Engineer: The target is Homeodomain phBC6A51-type domain-containing protein.

Target sequence: MGKEKTTKTTLKKEQFLEALEKSMGIVSQATKKVGIDRTTPYRWAREDKEFKQKVEEIQNVVLDFAETKLYNLVDSGNPSATIFLLKTKGKHRGYVERQEIVGADGKDIDINIEVIHTNKD

Starting binder: SSEDEERRRAQREIREIARELLRIAPRIRRLQRELDEAFDDDGGVDEEEADRLIDELDYAQTRLVRLIIKLIEALEEMAQ

A model of the two together, with the target as the first chain:
């Protein structure tokens, strides 16, 4: 019973994490896509430290950008010199990505950002 | 010139968006901490408080994403 429930729960956790990435960290959109209650990921995060860490990694990309690098972008007056990319931590140089954000009403948030202002190369 | 005015307008818009992002991001982190603290050691939670915090988190997370989208649009406008 508990072992079978744990295996099913593990599959749902992975589906949720994938949906969370595509929703840019919006938990309610991810739970809706997976078909779980909106409180469930928060219960999982308390019980499962690995799951909590994965959620934090996804959400921290957006939060860290907002708290640190965007402020520097505003102060520099040259936003093209600072590149932000919510999905790619390893694509900091020579960014050329396509933007596919269509309708931010929760249908499909899949951000591919194309910023053609290479700096530091 | 007209191009200079458009570029300056985009820069002002980017600054406004960044200021909102700077306010919202700490609020999300604070709400996440408050929600985590609302659970006891056995995983029980005050359901009314959790629902309230989750509502606030959902709103703030959605606003954050919308601000990111507006920022991308403003950056594209400035790059032209």
């Amino acid at each position: 019973m508990g072992k079978e429930k744990t295996t099913k729960t593990t599959l749902k956790k992975e589906q949720f994490l994938e949906a969370l990435e595509k929703s840019m960290g919006i938990v309610s959109q991810a739970t809706k896509k997976v078909g779980i209650d909106r409180t469930t990921p928060y219960r999982w995060a308390r019980e499962d430290k690995e799951f909590k860490q994965k959620v934090e990694e996804i959400q921290n990309v957006v939060l860290d950008f907002a708290e640190t690098k965007l402020y520097n972008l505003v102060d520099s007056g040259n936003p093209s010199a600072t590149i932000f990319l919510l999905k790619t931590k390893g694509k900091h140089r020579g960014y050329v990505e396509r933007q596919e954000i269509v309708g931010a009403d929760g249908k499909d948030i899949d951000i591919n950002i194309e910023v053609i202002h290479t700096n530091k190369d | 010139s007209s191009e200079d005015e458009e570029r300056r307008r985009a820069q002002r818009e980017i600054r406004e968006i960044a200021r909102e992002l700077l306010r919202i991001a700490p609020r999300i982190r604070r709400l996440q901490r408050e929600l985590d603290e609302a659970f006891d050691d056995d995983g029980g939670v005050d359901e009314e408080e959790a629902d309230r915090l989750i509502d606030e988190l959902d709103y703030a997370q959605t606003r954050l994403v919308r601000l990111i989208i507006k920022l991308i649009e403003a950056l594209e406008e400035m790059a032209q």

Analyst: Every structure and every effect on binding here comes from calculation, not experiment.

Engineer: What does A18L/D40E/V45D do to the binder?

Analyst: Binder A18 rests against target L70 and V74, loop residue D40 has a backbone hydrogen bond with target R46, and V45 grazes target R43. Predicted binding is about unchanged, so the starting design remains the incumbent. L18 keeps alanine's partners, while E40 and D45 make no lasting contact. Binder D36 loses its bonds to target R46, with no evident net cost.

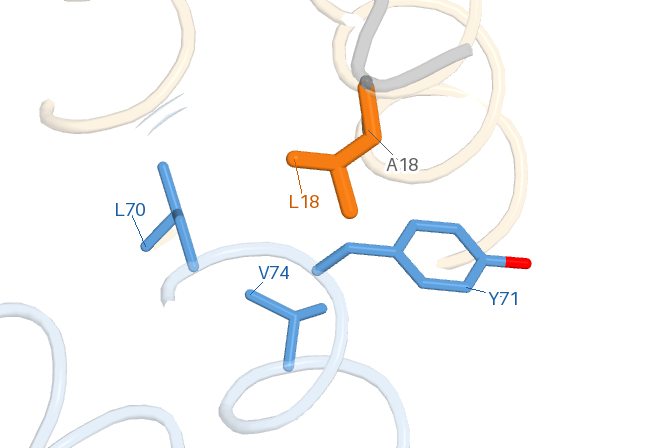
Binder A18L beside target L70, Y71 and V74, with the old side chain gray, the new one orange and target residues blue. The close-ups each come from a single predicted structure, whose polar contacts are dashed; only those that persist from model to model count as bonds in the text.

Engineer: What about Q32M?

Analyst: Q32, in the binder's first helix, hydrogen-bonds to target Q59. The calculation has no real preference. Methionine gives up the bond and only brushes Q59, suggesting that this bond contributes little.

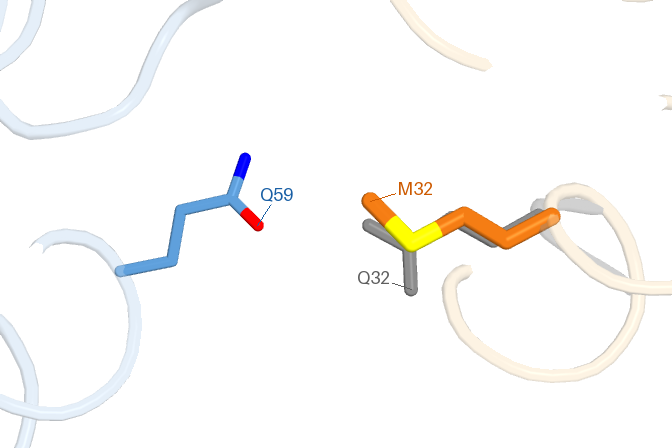
Q32M near target Q59, with the old binder overlaid on the new pose.

Engineer: And L71M, in the second helix?

Analyst: Binder L71 leans on target L70. The variant is a comparable predicted binder. Methionine, similarly sized and hydrophobic, keeps that contact.

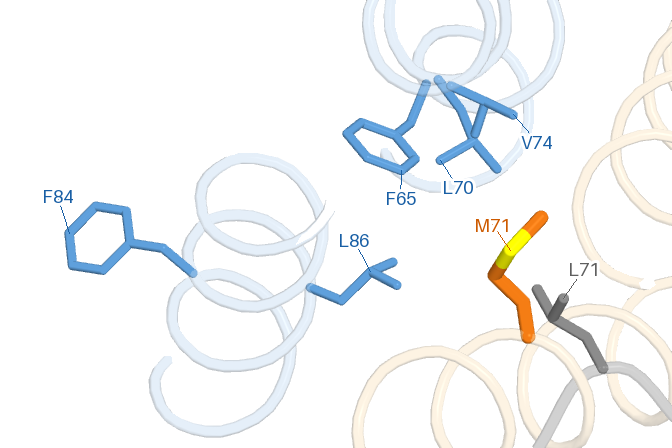
L71M with target F65, L70, V74, F84 and L86.

Engineer: How does L75E fare?

Analyst: L75, near the end of that helix, touches target P79. This variant is a better predicted binder and becomes the incumbent. The pose shifts, and E75 lies against target K69 and L73, forming a salt bridge with the lysine. Binder L64 gains contact with target L63, and binder I68 with target F65 and A66, although the binder's A18 and L22 lose some contacts. The charge pair probably helps seat the second helix along this hydrophobic stretch.

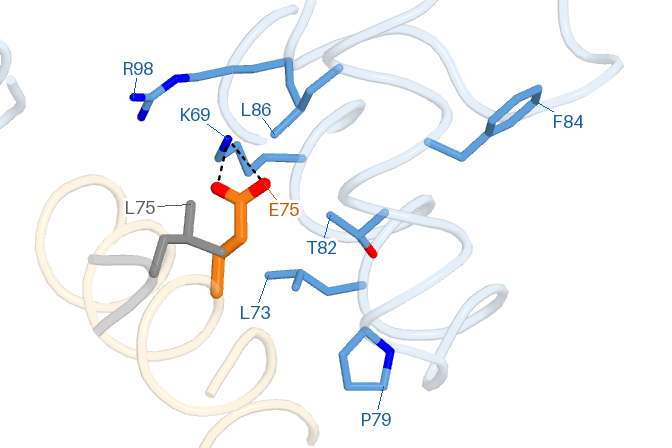
L75E with target K69, L73, P79, T82, F84, L86 and R98.

Engineer: With E75 carried forward, what does R15L do?

Analyst: Binder R15, in the first helix, has no stable target partner. The prediction hardly moves. Leucine only skims target I113, apparently too lightly to matter.

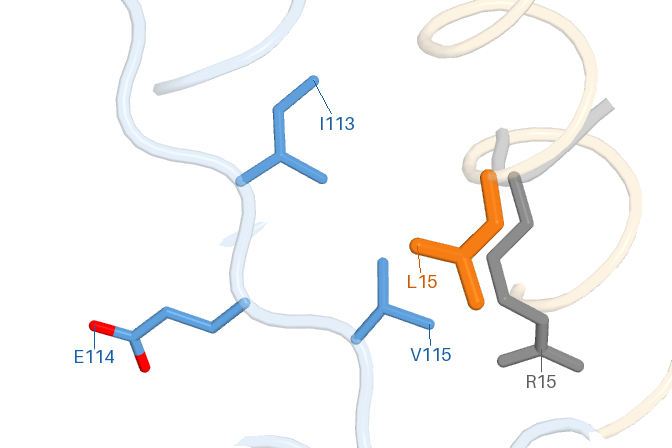
R15L near target I113, E114 and V115, with the old binder overlaid on the new pose.

Engineer: What happens with L71F?

Analyst: Binder L71 now sits among target A66, K69, L70 and L73. The calculation disfavors the replacement. Phenylalanine keeps only K69 and L73, binder I68 leaves target M24, and binder E75 loses its packing against K69 and L73. Accommodating the ring in this particular pose seems to cost neighboring contacts.

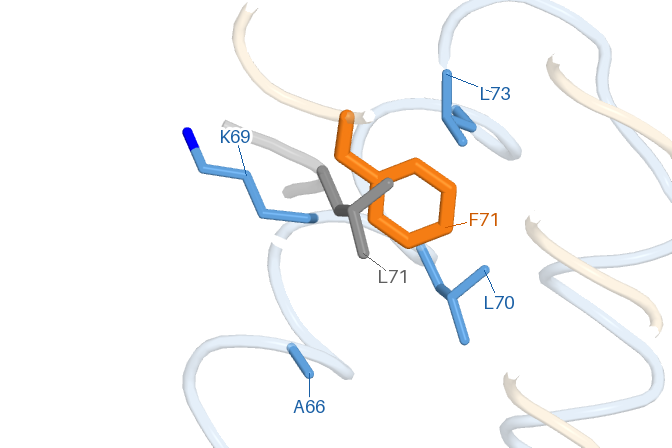
L71F among target A66, K69, L70 and L73.

Engineer: And F39D/D55G/E76Q?

Analyst: Binder loop residue F39 nestles against target Y42, R43 and R46. In the second helix, D55 forms a salt bridge with target R38, while E76 has no regular partner. The variant is a poorer predicted binder. D39 pairs with target R46 but abandons Y42 and R43, and G55 loses the bridge. New polar contacts apparently fail to make up for those losses, and glycine may also weaken the helix, but no single replacement can be blamed.

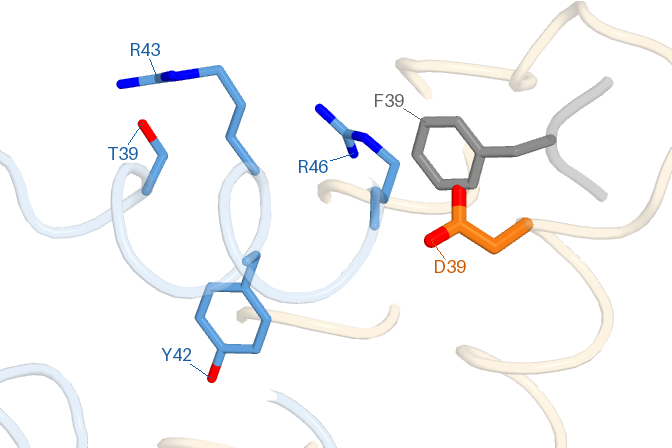
F39D beside target T39, Y42, R43 and R46.

Engineer: What comes of I54L/T62V/L64Y?

Analyst: All lie in the second helix. Binder I54 contacts target R38, T39 and Y42, T62 grazes target I26, and L64 meets target L63. The calculation favors this variant, which becomes the incumbent, E75 included. Binder Y64 lies against target V62 and L63 and hydrogen-bonds to their backbone. Binder V62 settles onto target I26, and L54 retains target R38 and Y42. Tyrosine offers both a ring and a hydroxyl, and valine should suit an isoleucine neighbor better than threonine does, but their contributions cannot be separated from each other or from I54L.

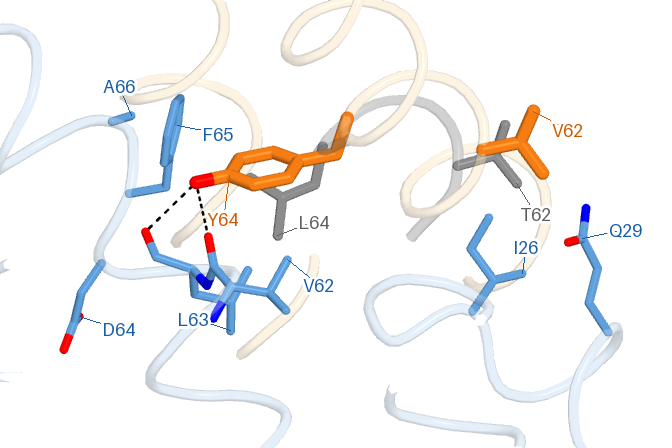
Binder L64Y and T62V with target I26, Q29, V62, L63, D64, F65 and A66.

Engineer: On that background, what about R19A?

Analyst: Binder R19, in the first helix, makes no persistent target contact. Predicted binding stays about level. Alanine makes none either, so the long side chain looks dispensable.

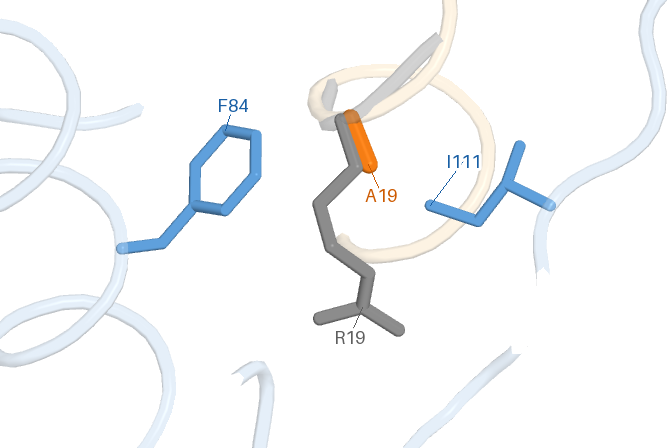
R19A with target F84 and I111, the old binder overlaid on the new pose.

Engineer: How does L35I/Q61T/I68M compare?

Analyst: Binder L35 touches target Y42, and binder I68 touches target M24 and F65. Q61, midway along the second helix, contacts target I26 and hydrogen-bonds to target Q59 and the backbone of G25 and V27. The result is a poorer predicted binder. I35 keeps its partner, M68 trades target M24 for target V62, and T61 keeps I26 but none of the hydrogen bonds. Threonine is probably too short to reach, though the other replacements may contribute.

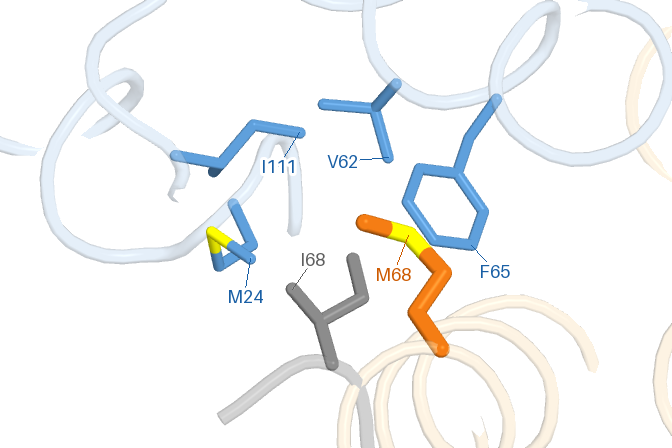
I68M with target M24, V62, F65 and I111.

Engineer: And A74K?

Analyst: Binder A74, late in the second helix, does not engage the target. The calculation is essentially indifferent. Lysine finds no partner for its charge.

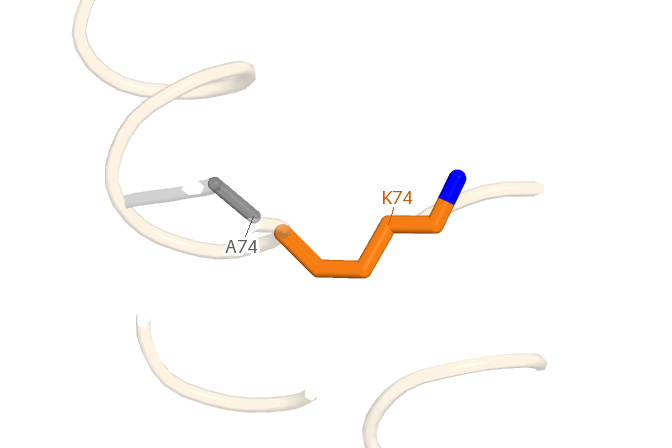
A74K, with no target residue close enough to draw.

Engineer: What does L21M do?

Analyst: Binder L21, in the first helix, rests on target A66. The variant roughly ties with the incumbent as a predicted binder. Flexible methionine keeps A66 and also reaches target F65, without evident benefit.

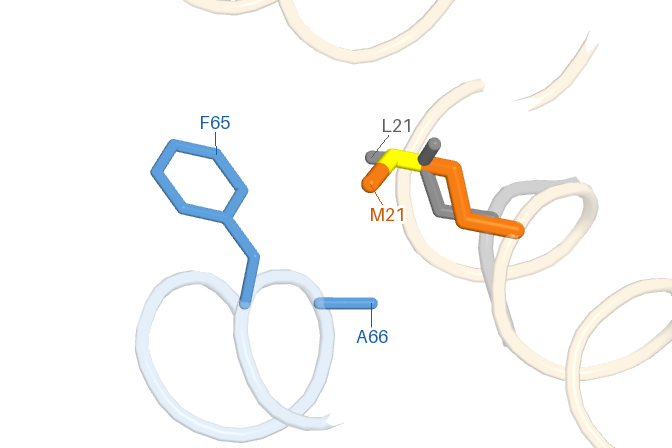
L21M beside target F65 and A66.

Engineer: What about F39V/A50F/L71F?

Analyst: Binder F39 spans target T39, Y42, R43 and R46, A50 has no steady partner, and L71 now contacts target F65 and K69. This combination is disfavored by the calculation. V39 keeps only Y42 and a backbone hydrogen bond to R46. F50 reaches T39 and Y42 from the second helix, and F71 retains leucine's partners. Plausibly a ring at 50 cannot stand in for the one at 39, but L71F, already disfavored alone, may share the blame.

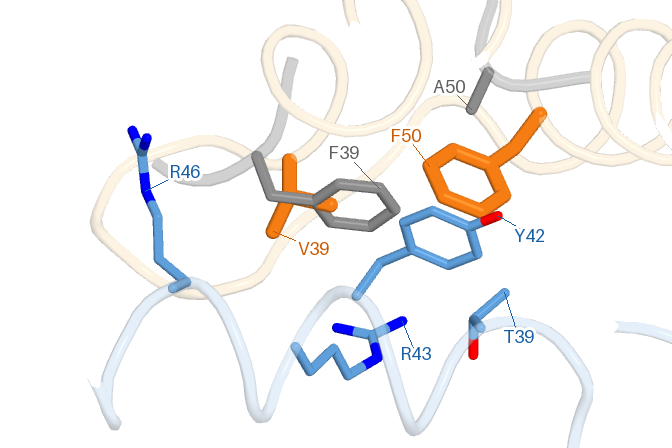
F39V and A50F with target T39, Y42, R43 and R46.

Engineer: And A25F/L35Q/L71H?

Analyst: In the first helix, A25 just reaches target L63 and L35 meets target Y42, while binder L71 lies on target F65 and K69. This is a far poorer predicted binder. No reliable arrangement of the complex emerges, so contacts cannot explain it. Crowding at 25 and polar groups replacing two leucines are possible causes.

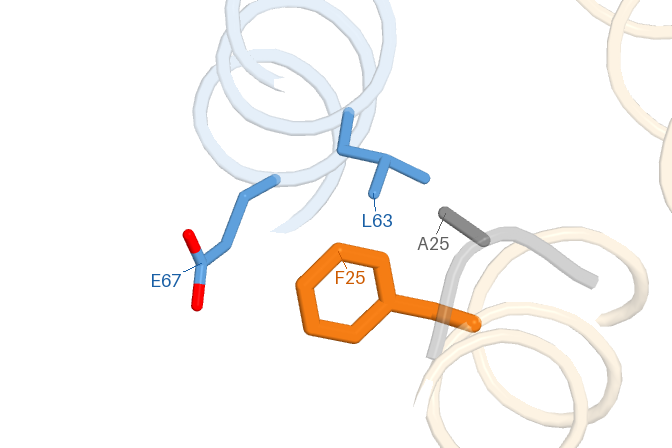
A25F with target L63 and E67.

Engineer: How does L21F fare?

Analyst: The incumbent still has L21 against target A66. The calculation disfavors phenylalanine here. It keeps A66, but the pose moves and binder L22 loses target L70. Since methionine is tolerated, a broad, rigid ring probably fits less easily than an aliphatic chain.

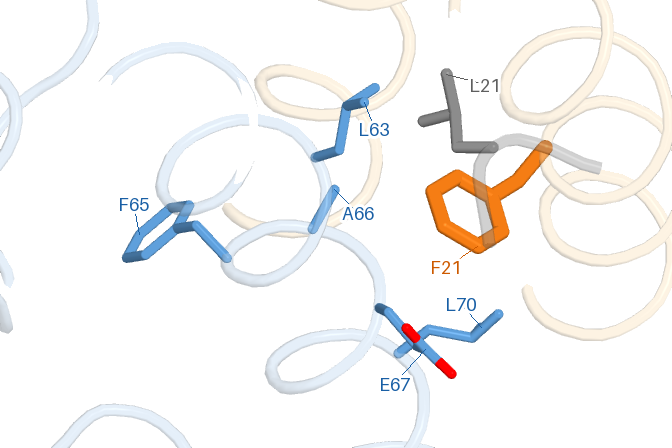
L21F with target L63, F65, A66, E67 and L70.

Engineer: What about L71Y?

Analyst: Binder L71 touches target F65 and K69. Predicted binding is much the same. Tyrosine keeps both, although binder I14 loses target L73 and binder L22 loses target L70. A ring can therefore be tolerated at 71, and losing that L22 contact is not always costly.

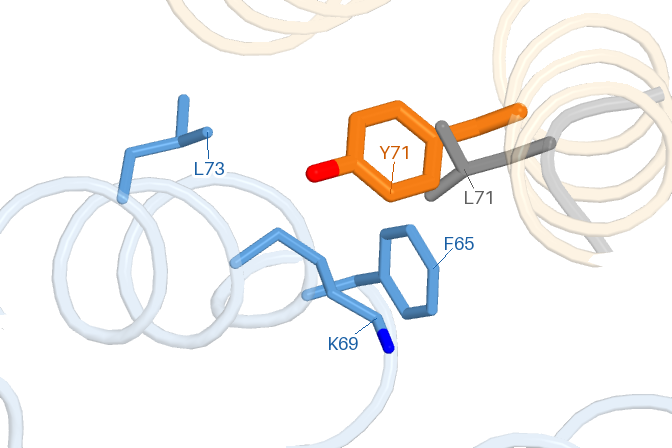
L71Y beside target F65, K69 and L73.

Engineer: What happens with A18L/R29H/V62I?

Analyst: Binder A18 grazes target L73. R29, also in the first helix, lies along target L63 and forms a salt bridge with target D64, and binder V62 contacts target I26. The calculation strongly disfavors the variant. In a shifted pose, L18 meets target F84, I62 stays on I26, and H29 loses the bridge and scarcely reaches L63. Shorter, mostly uncharged histidine is a plausible cause, though its effect is not isolated.

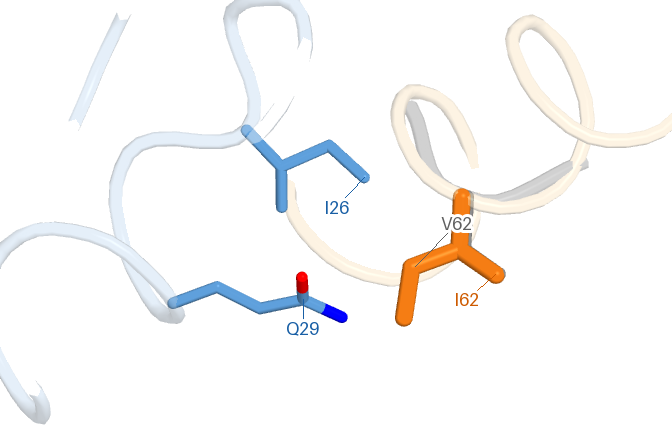
Binder V62I near target I26 and Q29, with the old binder overlaid on the new pose.

Engineer: And D36Y?

Analyst: D36, late in the first helix, has a backbone hydrogen bond with target R46 and sits near the similarly charged target E56. The variant is neither favored nor disfavored by the calculation. Tyrosine removes the charge and contacts target Y42, A45 and K52, but the hydrogen bond goes, so gains and losses may cancel.

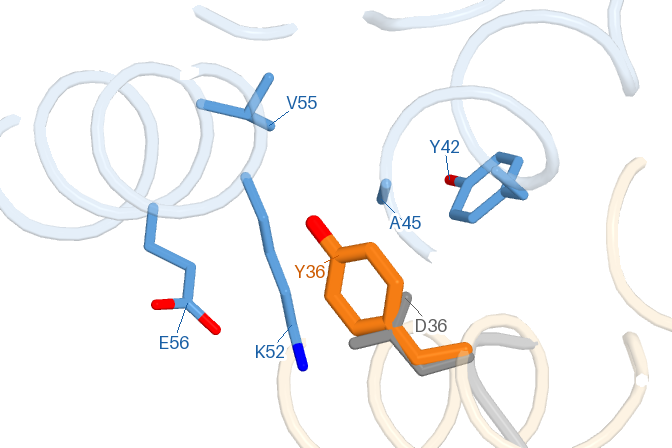
D36Y with target Y42, A45, K52, V55 and E56, the old binder overlaid on the new pose.

Engineer: What does D40L do?

Analyst: Binder D40 has a backbone hydrogen bond with target R46. The prediction is practically unchanged. Leucine keeps the bond, which presumably needs no particular side chain.

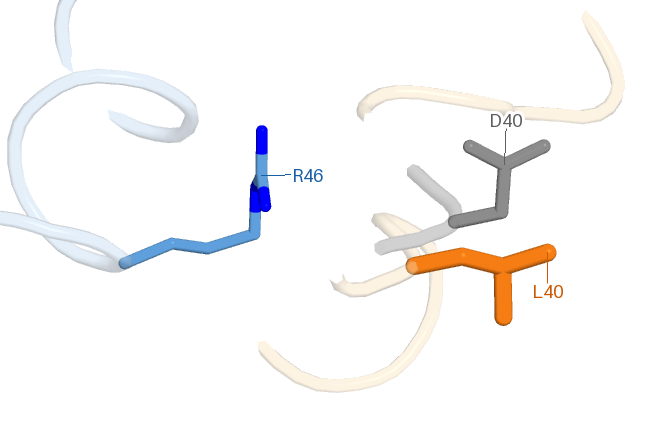
D40L beside target R46.

Engineer: Which design comes out best overall?

Analyst: The incumbent, carrying I54L/T62V/L64Y/L75E. It is a far better predicted binder than the start, and its interface is modelled with confidence.

Its sequence: SSEDEERRRAQREIREIARELLRIAPRIRRLQRELDEAFDDDGGVDEEEADRLLDELDYAQVRYVRLIIKLIEAEEEMAQ

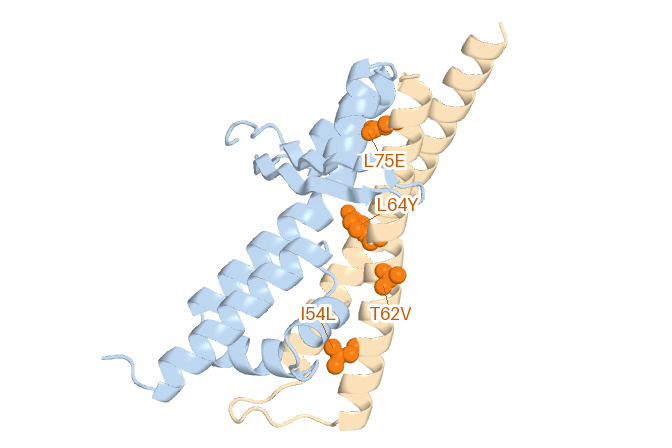
The final complex, with the target pale blue, the binder pale orange and side chains that differ from the start as orange spheres.

Engineer: So what does this target want from a binder?

Analyst: The predictions favor hydrophobic contacts bordered by complementary charges. The clearest case is glutamate at binder position 75, facing target K69. Tyrosine at 64 against target V62 and L63, valine at 62 against target I26, and leucine at 54 against target R38 and Y42 are favored as a group.

They also favor keeping the binder's aromatic F39 against target Y42, R43 and R46, its Q61 within hydrogen-bonding reach of the target's G25 to V27 backbone, its R29 opposite target D64, and its D55 opposite target R38. Hydrophobic L35 and I68 cover target Y42, M24 and F65. Support for all of these comes from combined replacements, so each is less certain individually.

Leucine or methionine suits binder positions 21 and 71, where the calculation disfavors phenylalanine, although it tolerates tyrosine at 71. It also argues against combinations that shorten 29, 39 or 61, or that add bulk at 25 while making 35 and 71 polar. The replacements tried at 15, 19, 32, 36, 40 and 74 bring no predicted gain.